The target is a protein from Paraburkholderia that contains a type 4 secretion system PilS N-terminal domain, and the sequence used here may be just one domain of it. The binding site is mostly strands and loops, where hydrophobic side chains lie among polar and charged ones.

Target sequence: MSDLHNDLVSLTGRVKGNFSGQYGTVSTQTLIQAGVFKGLGSFTSSGGGETVSVGGGYITVSPTMVHSPNDALQYRLNGLPDSACVPLIAGMQGVSAVVTVNSFIAKSPQLPFTPGNVQCGGDSNIVTFAIL

Starting design, a 75-residue minibinder: QRVRIDLTEQQYKFIENAARLLQRIPDEESRESLRRIAAQQFRELLPEENGEPVSSEYALDLLQRLIQEFRERQQ

In silico complex, binder last:
Amino acid sequence: MSDLHNDLVSLTGRVKGNFSGQYGTVSTQTLIQAGVFKGLGSFTSSGGGETVSVGGGYITVSPTMVHSPNDALQYRLNGLPDSACVPLIAGMQGVSAVVTVNSFIAKSPQLPFTPGNVQCGGDSNIVTFAIL
Amino acid sequence: QRVRIDLTEQQYKFIENAARLLQRIPDEESRESLRRIAAQQFRELLPEENGEPVSSEYALDLLQRLIQEFRERQQ
């Protein structure tokens, strides 16, 4: 759990170093090809280099809009177990402009981090972090 | 008759939660900004059409219509 948080922070630094302000071309596939997941123990590339596994689920990375098109990186974690869900969100919300948990927006520029919207459950959570 | 879209449970809950959050935002500029952010998240819940993701503009328009329908059903 703390390893996933640290690995996401490291991944973010690698992505910013390789794509500095040009997130429009970022995708899970381009990041696999760029090798930014290598050496981060939380992530395993599989399926011929098309998917990135995280525990029993997977992660995708894409550009998103917070203030203007493609100004942020979005991590989308699928299949996140309940035991990891709340701690990961607690660790990542400070660096994230937008946090979503399943069908809830827990943080945005217009909405301060709202712990009541961290609705983890079902042991297979979908969590997103948008990082400027 | 209003549009009765066959929404997944996840899509329906997202619309409901987005509608409730938008009601809590007092100024229109902030609501518009949140709507656009929510639409980006909603876009990822929509099925691809012919193997291609729906456009951001389509997702925003659809989300706005579905939020309006949700509000009308609550009255």

All structures and outcomes here are computed, and none has been tested by experiment. Each variant is built on the best design so far, called the template, and compared with it.

The binder starts with two helices against the target. On helix 1, Gln10, Phe14, Asn17 and Leu21 cover target Ser103, Phe104, Ile105 and Leu111. On helix 2, Leu34, Ile37 and Gln40 rest against a patch that includes target Met65, Val98 and Gln110. Further along, binder Gln41 and Glu44 hydrogen bond to target Gln74, and Glu44 also forms a salt bridge with target Arg76.

## Variant 1: Lys13Gln

With Lys13Gln, the binder is predicted to be on par with the template. On helix 1, the lysine only grazes target Ser103 and Phe104, while glutamine settles against Ser103. Trading the charge for closer contact makes little difference, so Lys13 stays.

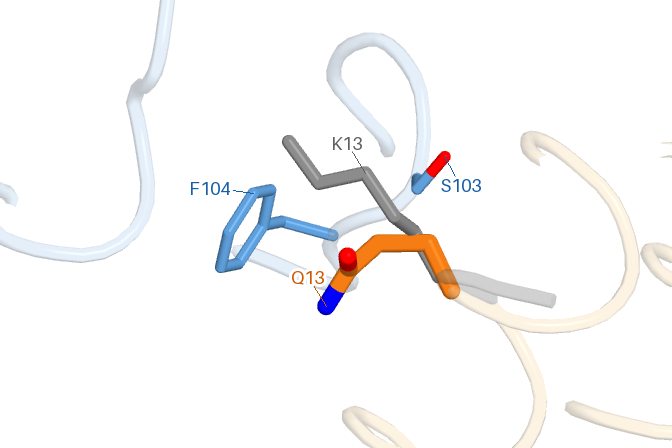
Lys13Gln near target Ser103 and Phe104, with the old side chain in gray, the new one in orange and target residues in blue. Dashes in these pictures mark polar contacts in a single prediction; some don't hold up in repeat predictions, and the text doesn't count them.

## Variant 2: Ser30His

With Ser30His, predicted binding suffers. This helix 2 serine just brushes target Gln110, and histidine lies more fully against it. The ring may be an awkward fit here, a reminder that more contact need not mean a better interface.

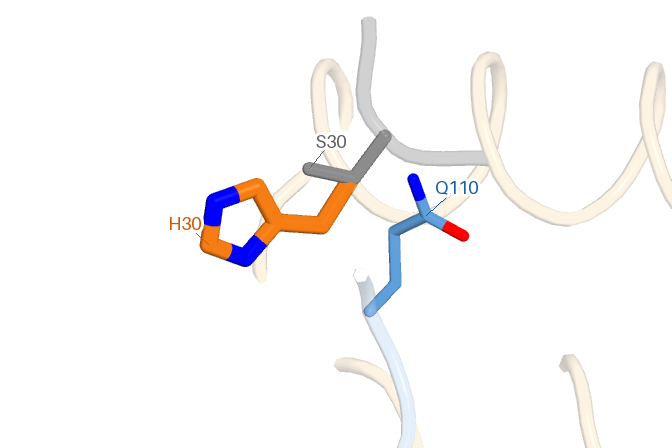
Ser30His beside target Gln110.

## Variant 3: Ile37Val

The Ile37Val variant is predicted to bind far more weakly than the template. From helix 2, Ile37 nestles against target Val66, Val98 and Pro109, but with valine no reliable bound arrangement emerges. Valine is one carbon smaller and may cover this hydrophobic patch too thinly.

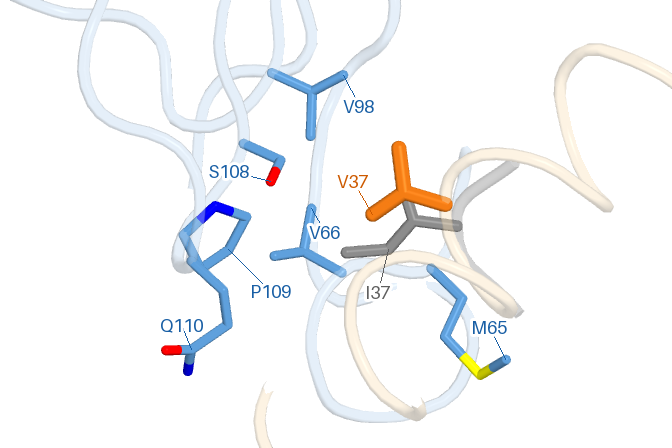
Ile37Val among target residues including Val66, Val98 and Pro109.

## Variant 4: Ser30Thr + Gln40Leu

Checked in silico, Ser30Thr + Gln40Leu looks like a major downgrade. In the template, Ser30 skims target Gln110 and Gln40 leans on target Met65. The variant cannot be placed with confidence, and either helix 2 replacement could be responsible.

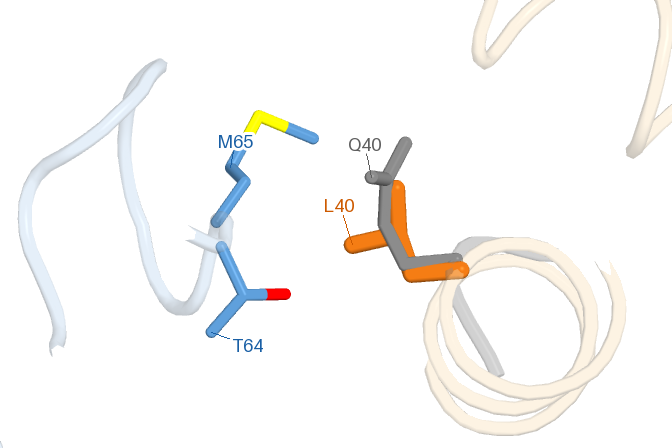
Gln40Leu beside target Thr64 and Met65.

## Variant 5: Phe14Gln + Gln41His

Phe14Gln + Gln41His is expected to make a far poorer binder. It removes the aromatic ring lying on target Ser103 and Ile105, along with the glutamine that bonds to target Gln74 and rests on Thr100. With both helices altered and no dependable complex to inspect, the effects cannot be separated.

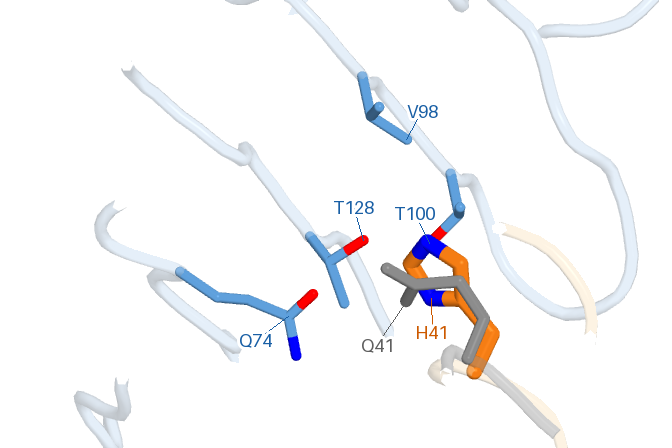
Gln41His laid onto the template's pose, near target Gln74, Val98, Thr100 and Thr128.

## Variant 6: Gln10Phe + Phe14Leu

With Gln10Phe + Phe14Leu, modelled binding suffers badly. Both original helix 1 residues engage target Ser103, Gln10 through a backbone hydrogen bond, and Phe14 also reaches target Ile105. The variant finds no convincing placement, so a ring one turn earlier apparently cannot make up for what is removed.

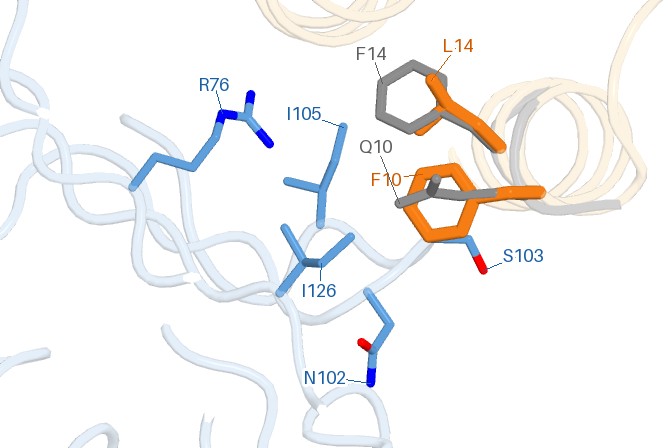
Gln10Phe + Phe14Leu near target residues including Asn102, Ser103 and Ile105.

## Variant 7: Pro47Arg

The Pro47Arg variant is a stronger predicted binder and becomes the template. Neither residue keeps steady contact with the target, but proline tends to distort helices, so replacing it may let helix 2 settle differently. Binder Arg36 now meets target Met65, and binder Glu48 takes over the salt bridge to target Arg76 from Glu44, which also loses its bond to target Gln74.

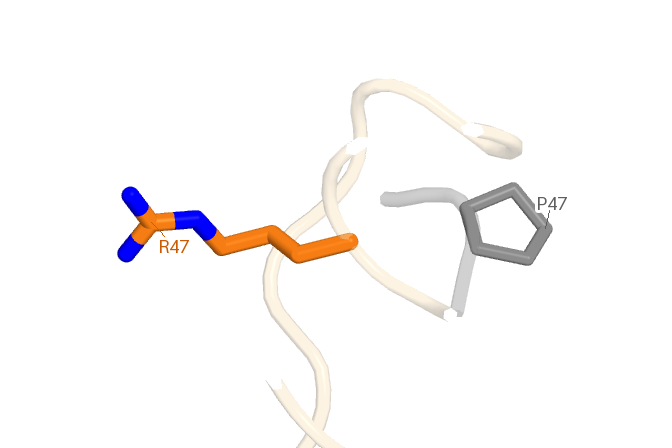
Pro47Arg with the old binder laid onto the new pose and no target residue close enough to draw.

## Variant 8: Asn17His + Gln41Arg

In silico, Asn17His + Gln41Arg looks like an upgrade, and both replacements are carried forward. Asn17 bonds to the backbone of target Ser103, whereas His17 bonds to that of Ile105 and lies against both Phe104 and Ile105. Binder Arg41 stays on target Thr100 but exchanges glutamine's bonds to Gln74 and Thr128 for one to the Asn102 backbone.

Elsewhere, binder Gln10, Gln40 and Glu44 gain hydrogen bonds to target Ser103, the Met65 backbone and Gln74, respectively, while binder Ile37 leaves target Val66. The wider polar network may explain the gain, though neither replacement can claim it alone.

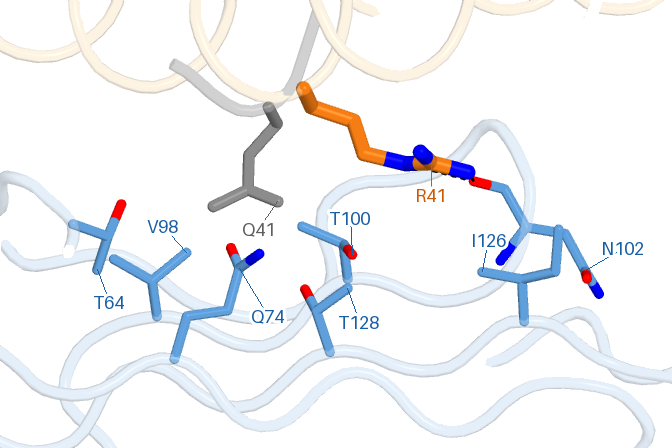
Gln41Arg among target residues including Gln74, Thr100, Asn102 and Thr128.

## Variant 9: Glu44Pro

Glu44Pro is predicted to give a far poorer binder. The glutamate bonds to target Gln74, while proline makes no lasting contact. Binder Arg41 switches from target Asn102 to Gln74, and binder Phe14 and Gln40 lose their packing against target Ile105 and Met65. Such widespread change suggests that proline disturbs helix 2.

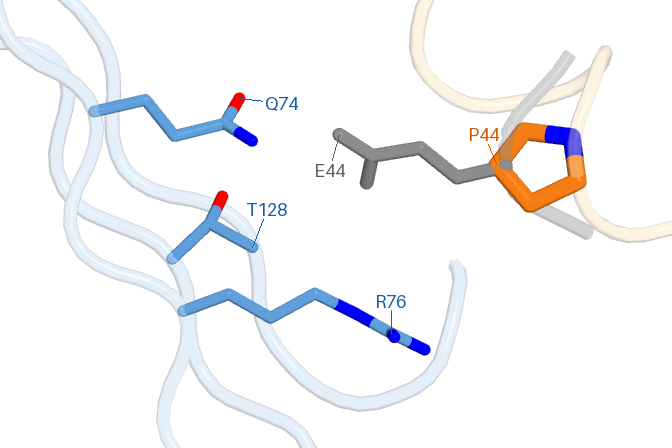
Glu44Pro near target Gln74, Arg76 and Thr128.

## Variant 10: Pro26Gly

With Pro26Gly, computed binding declines. Neither residue holds a target contact from this binder loop, so the contacts offer no explanation. Flexible glycine might loosen the connection between the two helices.

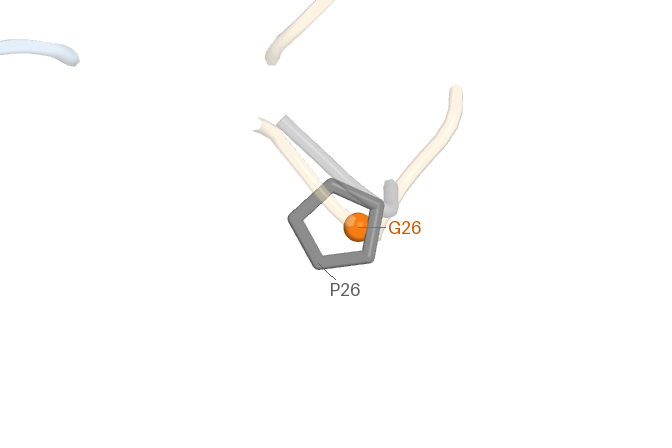
Pro26Gly, with no target residue close enough to draw.

## Variant 11: Lys13Gln + Leu34Phe

The Lys13Gln + Leu34Phe variant is modelled as a much weaker binder. In the template, Lys13 grazes target Ser103 and Leu34 rests on target Gln110, but the variant has no trustworthy docked position. Lys13Gln is harmless in the starting design, which casts suspicion on the bulkier Phe34 without isolating it.

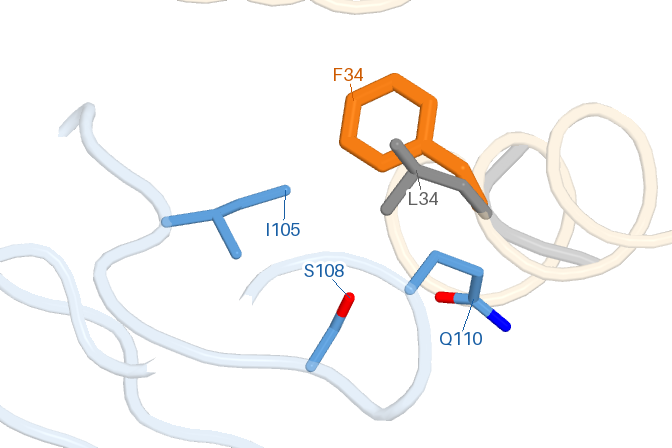
Leu34Phe laid onto the template's pose, near target Ile105, Ser108 and Gln110.

## Variant 12: Ser33Leu

Checked in silico, Ser33Leu looks like a wash and is not kept. This helix 2 serine makes only glancing contact with target Gln110, and leucine does no more than brush Gln110 and His67. The position seems too peripheral to reward a hydrophobic side chain.

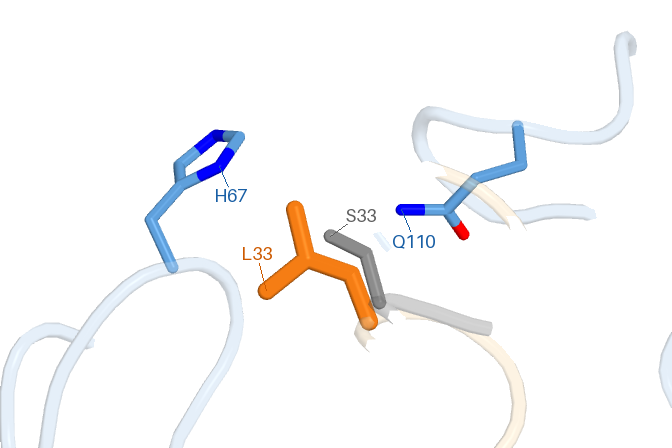
Ser33Leu beside target His67 and Gln110.

## Variant 13: Phe14Leu + Ser33Leu

Phe14Leu + Ser33Leu is expected to make a much poorer binder. Leu14 still touches target Ser103 but falls short of Ile105, and Leu33 remains at the fringe. Binder Ser30 moves against target Gln110, while binder Gln10, Leu34 and Gln40 all lose contacts. Since Ser33Leu alone is neutral on this template, losing the Phe14 ring is the likely cause.

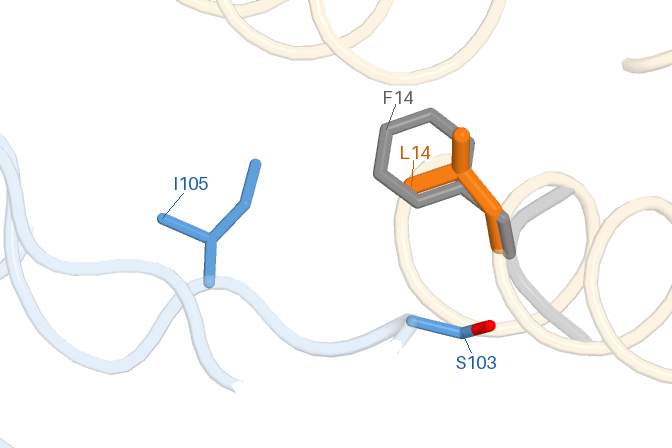
Phe14Leu beside target Ser103 and Ile105.

## Variant 14: Leu34Phe + Arg36Tyr

With Leu34Phe + Arg36Tyr, predicted binding suffers. Where leucine meets only target Gln110, Phe34 also reaches Ile105, Ser108 and Leu111. However, binder Leu21 loses target Ile105, and Tyr36 gives up arginine's contact with target Met65. The Phe34 ring may compete with Leu21 for room, but either replacement could account for the decline.

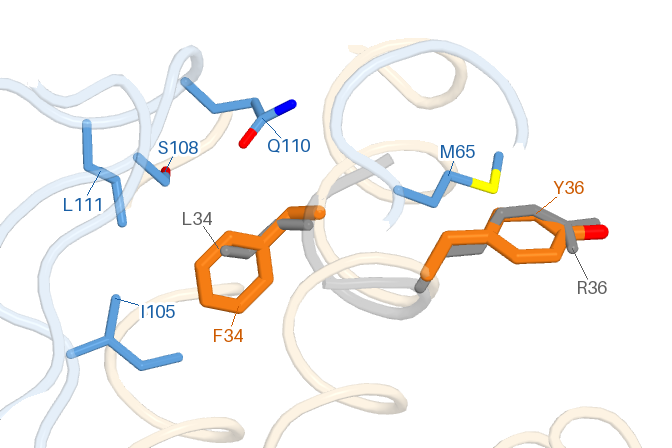
Leu34Phe + Arg36Tyr with target Met65, Ile105, Ser108, Gln110 and Leu111.

## Variant 15: Leu45Met

The Leu45Met variant is predicted to bind more strongly and becomes the template. This helix 2 leucine has no stable target contact, while methionine just reaches target Ser103. Binder Arg41 also loses its bond to the target's Asn102 backbone. These contacts do not explain the gain, though a more flexible side chain may fit the available space better.

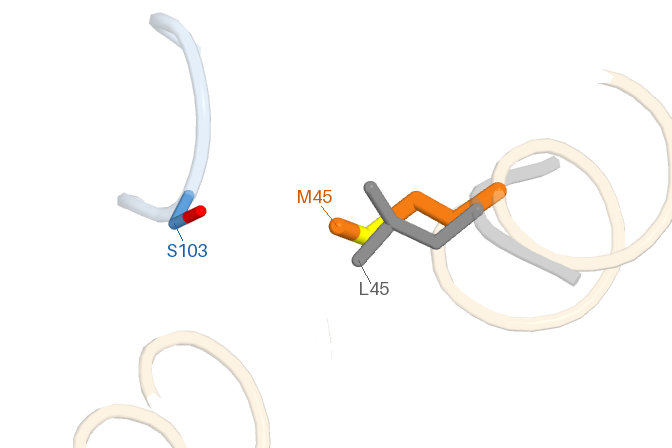
Leu45Met near target Ser103.

## Variant 16: His17Ile + Glu48Thr

In silico, His17Ile + Glu48Thr looks like a severe downgrade. Isoleucine's side chain cannot reproduce histidine's hydrogen bond to the backbone of target Ile105, and threonine lacks the charge for a salt bridge with target Arg76. No credible complex emerges, and either loss or both may be to blame.

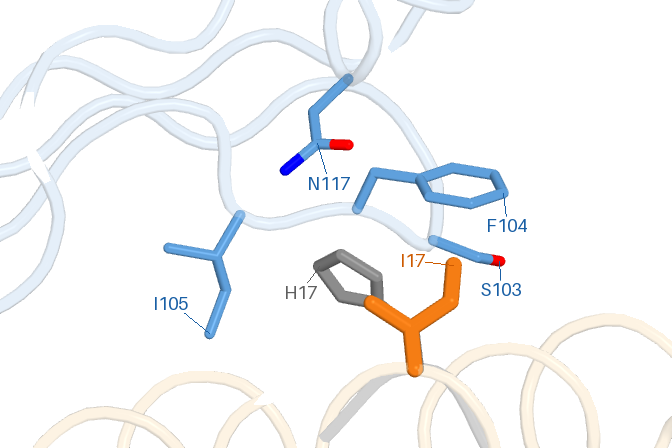
His17Ile laid onto the template's pose, near target Ser103, Phe104, Ile105 and Asn117.

## Variant 17: Ile37Val + Glu48Met

Ile37Val + Glu48Met is predicted to leave a far poorer binder. Val37 keeps the contact with target Val98, but uncharged Met48 lets go of target Arg76. Binder Leu34 and Gln40 also lose their hold on target Gln110 and Met65. The missing salt bridge may matter, although Ile37Val alone is already very costly in the starting design.

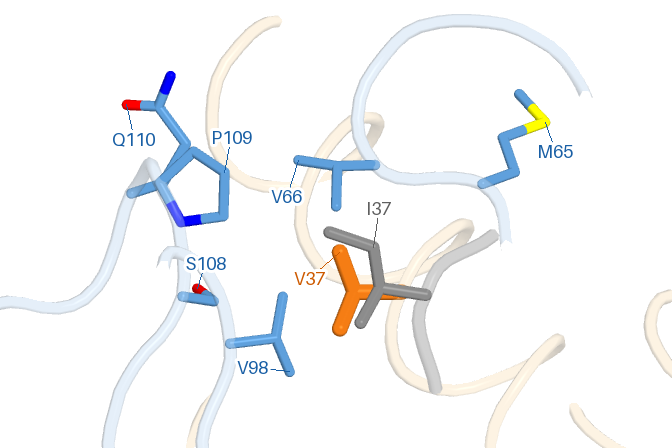
Ile37Val among target residues including Met65, Val98 and Gln110.

## Variant 18: Ala38Leu

With Ala38Leu, computed binding drops sharply. The small helix 2 alanine scarcely reaches target Ile105. Leucine presses against it, but binder Phe14 loses its own contact there, suggesting that the larger side chain crowds out a more useful one. A restored bond from binder Arg41 to target Asn102 does not compensate.

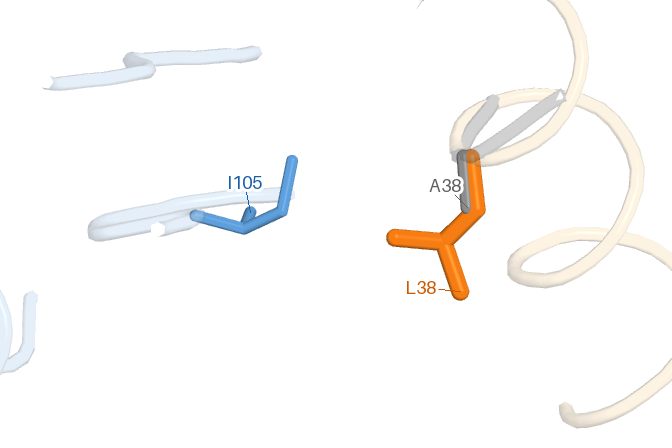
Ala38Leu beside target Ile105.

## Variant 19: Ser30Leu

The Ser30Leu variant is a far weaker predicted binder than the template. Leucine loses even serine's light touch on target Gln110, the binder shifts position, and its Glu48 salt bridge to target Arg76 breaks. Together with Ser30His, this suggests that the position suits a small side chain.

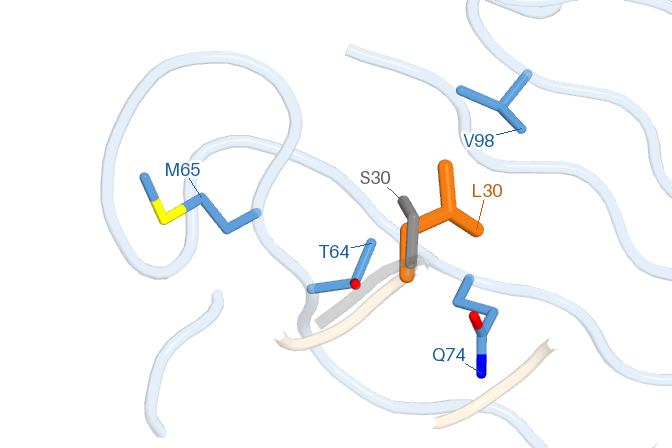
Ser30Leu with the old binder laid onto the new pose, showing target Thr64, Met65, Gln74 and Val98.

## The final design

The best design overall is variant 15, carrying Asn17His + Gln41Arg + Leu45Met + Pro47Arg. It is predicted to bind far better than the starting design, and its interface is modelled with confidence.

Final sequence: QRVRIDLTEQQYKFIEHAARLLQRIPDEESRESLRRIAAQRFREMLREENGEPVSSEYALDLLQRLIQEFRERQQ

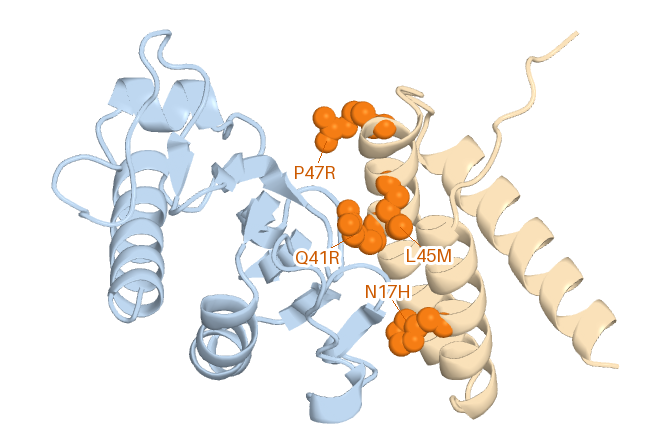
The final complex, with the target in pale blue, the binder in pale orange and side chains that differ from the start as orange spheres.

## What this target wants

On helix 1, the predictions favor close coverage of target Ser103, Phe104 and Ile105. That means an aromatic ring at binder position 14 and a side chain at 17 that can both pack and hydrogen bond to the target backbone, as histidine does. Binder Gln10 and Leu21 flank this pair with a hydrogen bond and hydrophobic contact.

On helix 2, the favored pattern runs from hydrophobic to polar. Binder Leu34 rests on target Gln110, and position 37 prefers isoleucine to valine over target Val98. Binder Arg36 and Gln40 lie against target Met65, with Gln40 also bonding to its backbone and to Thr64. Acidic side chains at binder positions 44 and 48 pair with target Arg76, and Glu44 also bonds to target Gln74. Binder Arg41 covers target Thr100, though it sits near the like charge of Arg76 and is never tested apart from His17.

Away from the main contacts, the predictions favor methionine at binder position 45, and proline in the loop at 26 but not in helix 2 at 44 or 47. They argue against trimming Phe14 or Ile37, and against adding bulk at 30, 38 and possibly 34, where a larger side chain can cost more than its new contacts return.